The starting design was an 82-residue minibinder directed at a bacterial transcriptional regulator, possibly a single domain of it.

Target sequence: MPRATVILREKVIDEEGNIVELTIWRVPVTSRAAEGVRYRLAFVRAGETTPAVLYDNHHPKGPHRHIEGVEEPYPFRGVDKLLVDFQADMRRIKGAGR

Starting binder sequence: SKEEVRRWVNREWRKRSKMKASPRTLEKFRIVKSAIFILFDVAGDSHWRAVNRLIRRLKRVIRRIERQAAGGEDEDEEEEEE

A model of the two together, with the target as the first chain:
């Protein structure tokens, strides 16, 4: 009876070539998927291959976020918080240097 | 316009968040709302196809909230997420 359901799946390429990916699945809670979700939120600048902002919990090291290549653990505190945090980082990266 | 959509989404959230609906359905509203606002931060107008898709989904979520508040028997799992 396990069901993986799509919570969010959007990928947009803006007119400058930047990519925003918002992918979240609800998955059965297991010891390997304690968060009950699988997610990838990414902002990739045009012409680049490494995301300027990445939130991904499928990573071998567990839930992490990457900001301008700087990696750190990201404690999961719900999908709402996840999206708010991603937006804040994306705004900071787009709106200013750092 | 982005401003019009933003006002509409926020007005609907203020209204629906006070209604008696399942926590999962209210969570869906917040998630779709956040996705719309994230896409508005993307430059230019290329995001409107995705935003319009999310608006249609949000309207379905609003209808589900209304049904739950009126009768309390609709379950989220009855709708296919494909």

All structures and outcomes described here are model predictions, plausible but untested by experiment.

The binder's second helix lay between the target's strands and its helical surface. Binder Ile31, Ala35, Ile38 and Leu39 covered a hydrophobic stretch that included target Ile7, Leu8, Val12, Leu22 and Leu83. Around it, binder Glu27, Arg30, Asp41 and Arg53 formed salt bridges with target Arg26, Asp80, Arg91 and Glu10, respectively. Every edit below was to the binder.

Trial 1 changed isoleucine 38 to histidine, valine 42 to lysine and arginine 53 to tyrosine. Ile38 had nestled among target Leu22, Leu83, Phe86, Gln87 and Met90, Val42 had touched target Asp14 and Val20, and Arg53 had paired with target Glu10. Predicted binding was far looser than for the starting design. No reliable bound arrangement emerged. A polar ring in a hydrophobic pocket may have been costly, but no edit was tested alone.

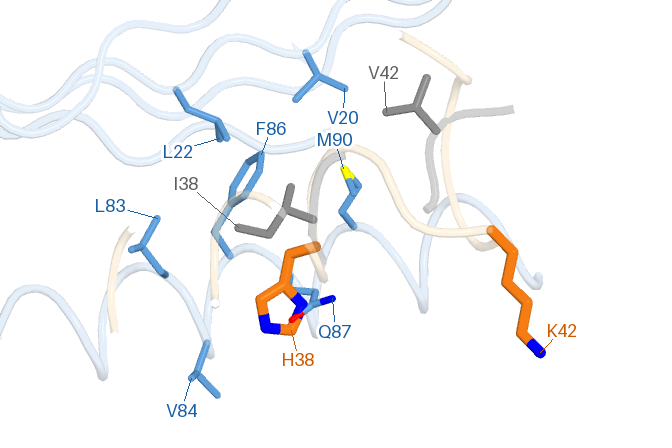
Isoleucine 38 to histidine and valine 42 to lysine, overlaid on the earlier pose, with old side chains gray, new ones orange and target residues, including Val20, Leu22 and Phe86, blue. The close-ups each come from a single predicted structure, whose polar contacts are dashed; a bond that most other predictions lack is treated as absent in the text.

Trial 2 changed arginine 30 to tyrosine, valine 42 to histidine and arginine 57 to isoleucine. Arg30 had paired with target Asp80, Val42 had touched Asp14 and Val20, and Arg57 had hydrogen-bonded to the target's Ile7 backbone. Put simply, the binder was predicted to stick about as before. His42 hydrogen-bonded to the backbone of target Val12 and Asn18, perhaps offsetting the loss of both arginines' polar bonds.

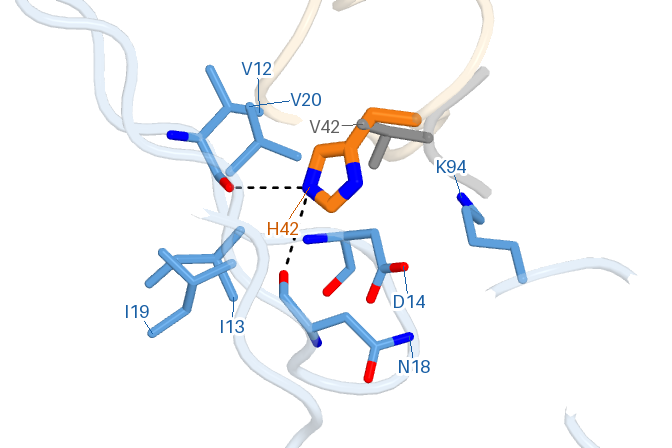
Valine 42 to histidine, near target Val12, Asp14, Asn18 and Val20.

Trial 3 changed arginine 6 to glutamine, glutamate 27 to lysine and alanine 43 to arginine. Arg6 had sat near the like-charged target Arg91, Glu27 had paired with target Arg26, and Ala43 had grazed target Asp14 and Glu15. The modelled result was a wash. Arg43 formed a salt bridge with target Glu16 while position 27 lost its own, possibly an even trade.

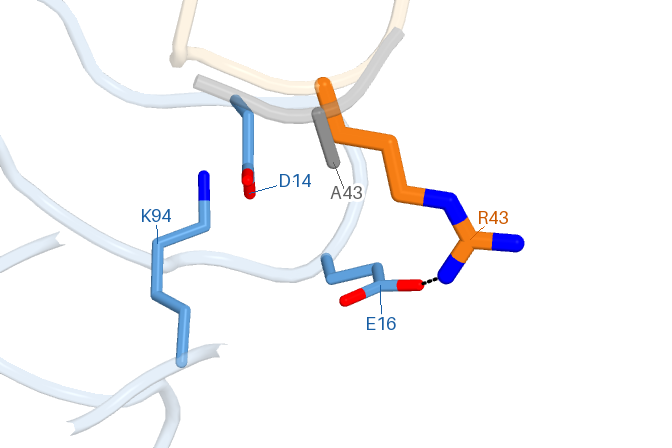
Alanine 43 to arginine, near target Asp14, Glu16 and Lys94.

Trial 4 changed aspartate 41 to glutamate. Asp41 had hydrogen-bonded to target Gln87, touched Met90 and paired with Arg91. Predicted binding was on par with the best design so far. Glu41 kept all these contacts, suggesting room for a longer acid.

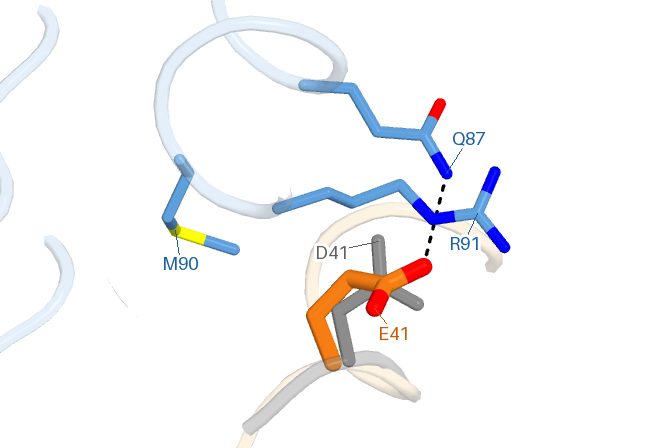
Aspartate 41 to glutamate, beside target Gln87, Met90 and Arg91.

Trial 5 changed glutamate 27 to tryptophan, isoleucine 31 to threonine and glycine 44 to asparagine. Glu27 had paired with target Arg26, Ile31 had covered Ile7, Val79 and Leu83, and Gly44 had brushed Glu15. The binder was predicted to stick less tightly. Trp27 reached target Ile7 and Val79 but gave up the salt bridge, and the smaller, polar Thr31 retained only Val79. Poorer hydrophobic packing or the loss of the loop glycine could have contributed.

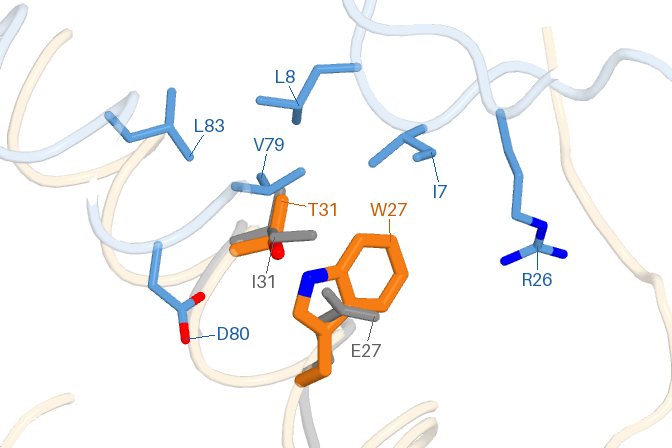
Isoleucine 31 to threonine and glutamate 27 to tryptophan, near target Ile7, Arg26, Val79 and Leu83.

Trial 6 changed serine 46 to valine. This loop serine had hydrogen-bonded to the target's Ile13 backbone and touched Asp14. The edit was likely a wash. Val46 made no lasting contact, but binder His47 took over the hydrogen bond, which may have compensated.

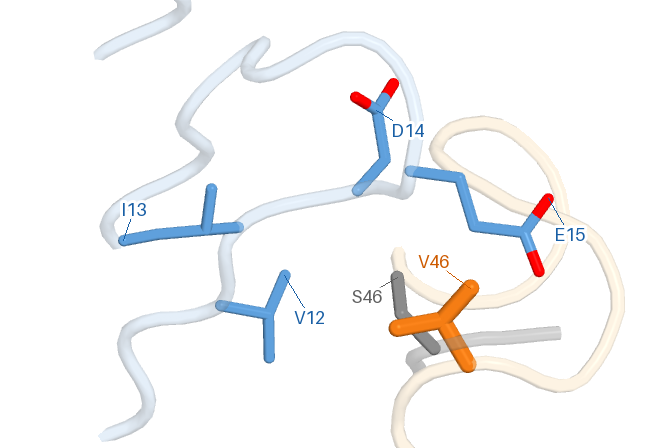
Serine 46 to valine, near target Ile13 and Asp14.

Trial 7 changed alanine 43, which lightly touched target Asp14 and Glu15, to threonine. Computed binding matched the best design so far. Thr43 made no persistent contact, suggesting that the alanine's contacts mattered little.

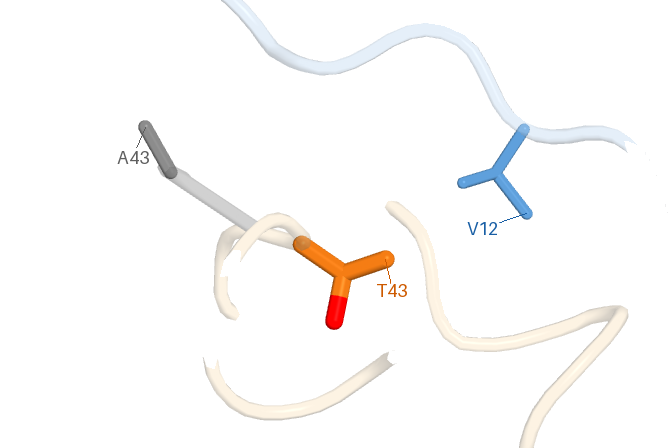
Alanine 43 to threonine, with the old binder overlaid on the new pose, near target Val12.

Trial 8 changed the same alanine 43 to histidine. The binder was expected to stick much as before. His43 rested against target Glu15, probably too peripheral a contact to help.

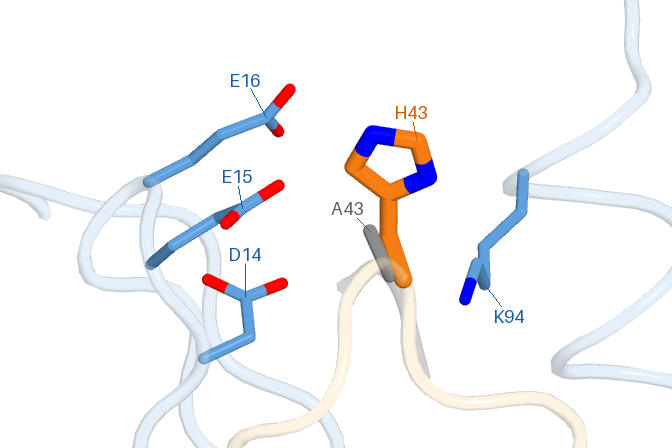
Alanine 43 to histidine, near target Asp14, Glu15 and Glu16.

Trial 9 changed glutamate 77, a tail residue with no regular target contact, to alanine. The prediction was a wash. Ala77 also stayed clear of the target.

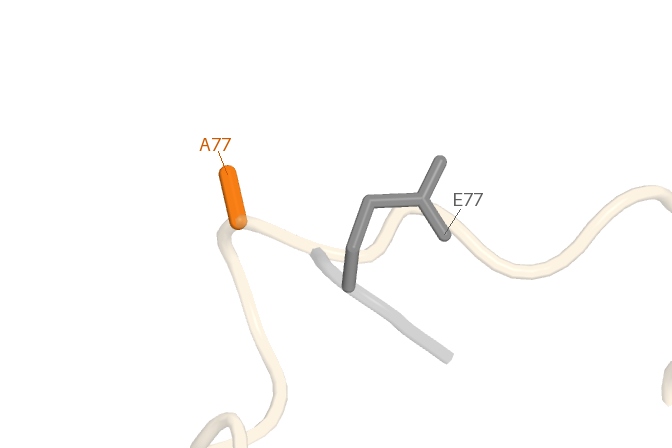
Glutamate 77 to alanine, with the old binder overlaid on the new pose and no target residue close enough to draw.

Trial 10 changed valine 42, in the loop after the second helix and against target Asp14 and Val20, to methionine. Predicted binding was tighter than for the best design so far. Met42 kept both contacts and added target Val12 and Ile13, while binder Asp41 gained a backbone hydrogen bond to target Lys94. The longer, flexible, nonpolar side chain probably covered the strand surface more fully. Histidine had also reached further here, but its accompanying edits obscured its effect. Met42 was carried forward.

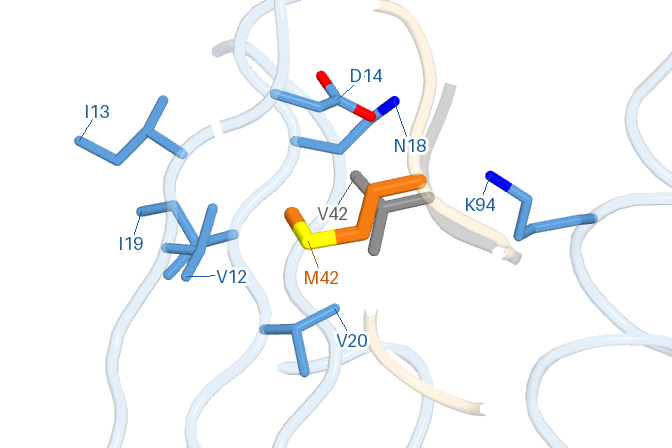
Valine 42 to methionine, against target Val12, Ile13, Asp14 and Val20.

Trial 11 changed glycine 44, which skimmed target Glu15, to leucine. The edit was predicted to make the binder stick less tightly. Leu44 pressed against Glu15, and binder Asp41 lost contact with target Met90. The loop may have needed glycine's backbone freedom, which would also fit the asparagine result in trial 5.

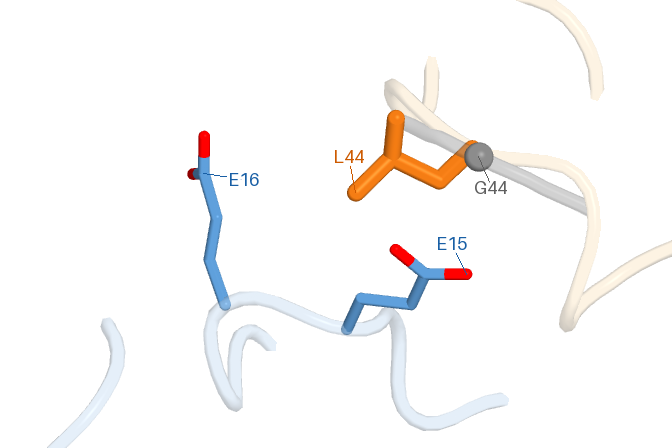
Glycine 44 to leucine, near target Glu15 and Glu16.

Trial 12 changed phenylalanine 37 to glutamate, alanine 43 to proline and glutamate 79 to aspartate. Phe37 had hydrogen-bonded through its backbone to target Gln87, Ala43 had grazed Asp14, Glu15 and Glu16, and Glu79 had made no stable contact. The combination was likely a wash. Glu37 preserved the bond, which needed no particular side chain, and the other two stayed marginal to the interface.

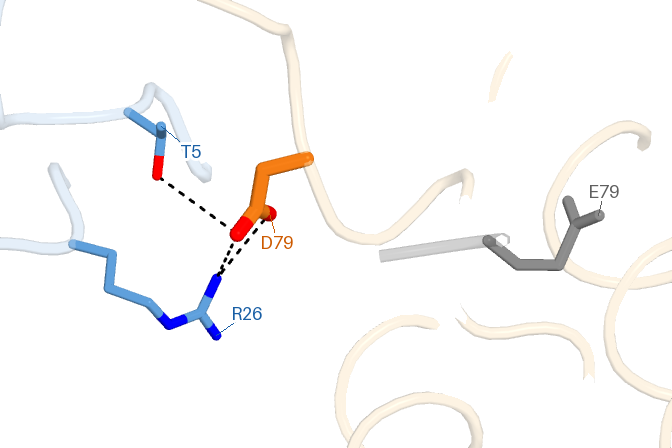
Glutamate 79 to aspartate, with the old binder overlaid on the new pose, near target Thr5 and Arg26.

Trial 13 changed tryptophan 48, a third-helix residue without lasting target contact, to methionine. Modelled binding was level with the best design so far. Met48 likewise stayed off the target, and new backbone hydrogen bonds from binder Ala43 to target Asp14 and Glu15 brought no evident benefit.

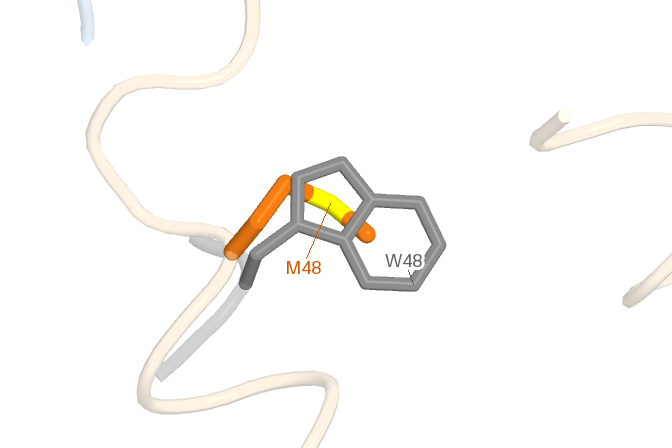
Tryptophan 48 to methionine, with no target residue close enough to draw.

Trial 14 changed alanine 35, which sat against target Leu8, to lysine. Put simply, the binder was predicted to stick far less tightly. Lys35 formed a salt bridge with target Glu10, but the binder shifted, separating its Arg30 from the salt bridge with Asp80, its Ile31 from Leu83 and its Phe37 from the bond to Gln87. The long, charged side chain probably did not fit where the helix lay close to the strand.

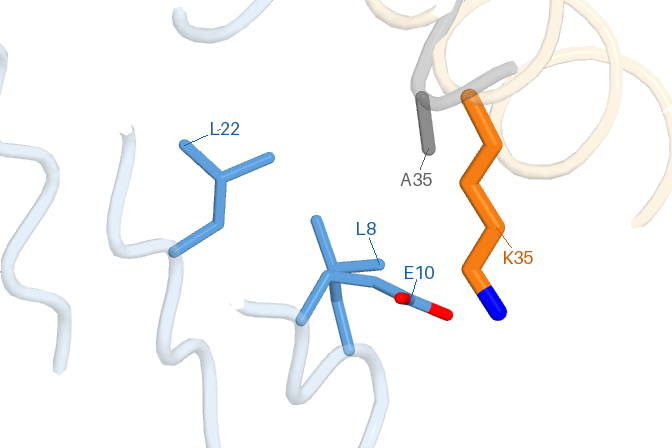
Alanine 35 to lysine, near target Leu8, Glu10 and Leu22.

Trial 15 changed aspartate 45, whose backbone hydrogen-bonded to target Glu15, to glutamine. The computed result was a wash. Gln45 held no consistent contact, so that bond appeared dispensable.

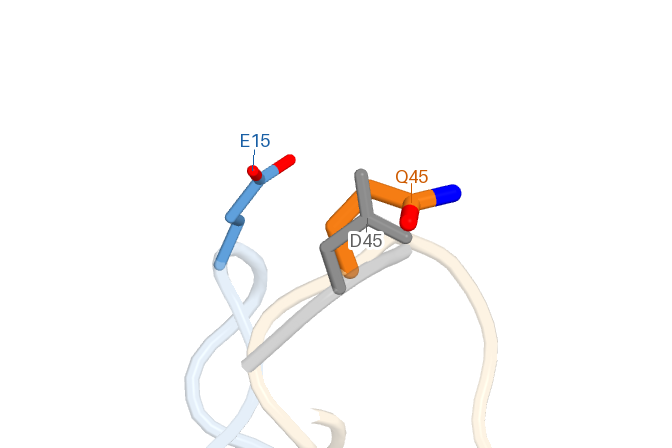
Aspartate 45 to glutamine, near target Glu15.

Trial 16 changed serine 34 to leucine, aspartate 41 to leucine and glutamate 82 to phenylalanine. Ser34 had touched target Leu83, Asp41 had engaged Gln87, Met90, Arg91 and Lys94, and Glu82 had brushed Val6. Predicted binding was tighter than for the best design so far. Leu34 spread across target Asp80, Leu83 and Val84. Leu41 gave up the polar bonds but stayed against Met90 and Arg91, and Phe82 settled on Val6. Added nonpolar contact probably outweighed the lost bonds, although no edit could be credited individually. All three were kept.

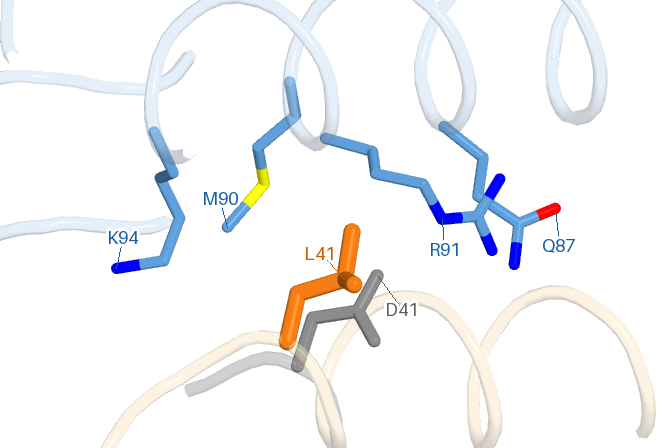
Aspartate 41 to leucine, near target Gln87, Met90, Arg91 and Lys94.

The best design overall thus combined Leu34, Leu41, Met42 and Phe82. It had a confidently modelled interface and was predicted to bind more tightly than the starting design.

Final binder sequence: SKEEVRRWVNREWRKRSKMKASPRTLEKFRIVKLAIFILFLMAGDSHWRAVNRLIRRLKRVIRRIERQAAGGEDEDEEEEEF

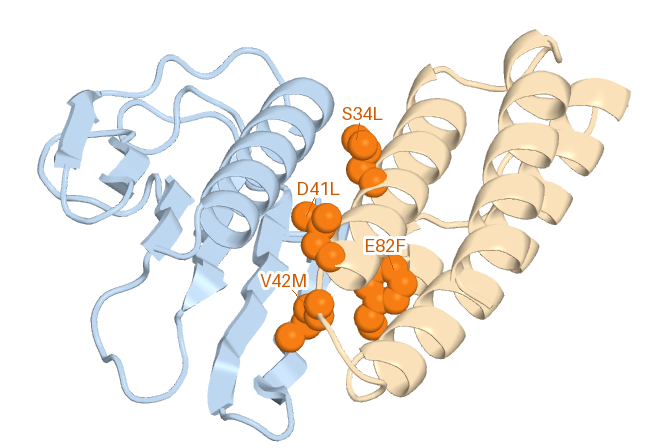
The final complex, with the target pale blue, the binder pale orange and side chains differing from the start shown as orange spheres.

For this target, the predictions favored a hydrophobic binder helix, with Ile31, Ile38 and Leu39 covering target Ile7, Val12, Leu22, Val79, Leu83 and Phe86, and a small residue at 35 against target Leu8. Methionine at 42, reaching target Val12 and Val20, was the only individually demonstrated gain in the model. Nonpolar side chains at 34, 41 and 82 were favored as a set. Binder Glu27, Arg30 and Arg53 retained their salt bridges at the rim, though their separate value was unresolved, while positions 43, 45, 46, 48 and 77 tolerated the substitutions tried. The predictions argued against a long, charged residue at 35, against replacing Gly44 and, less certainly, against polar residues at 31 and 38.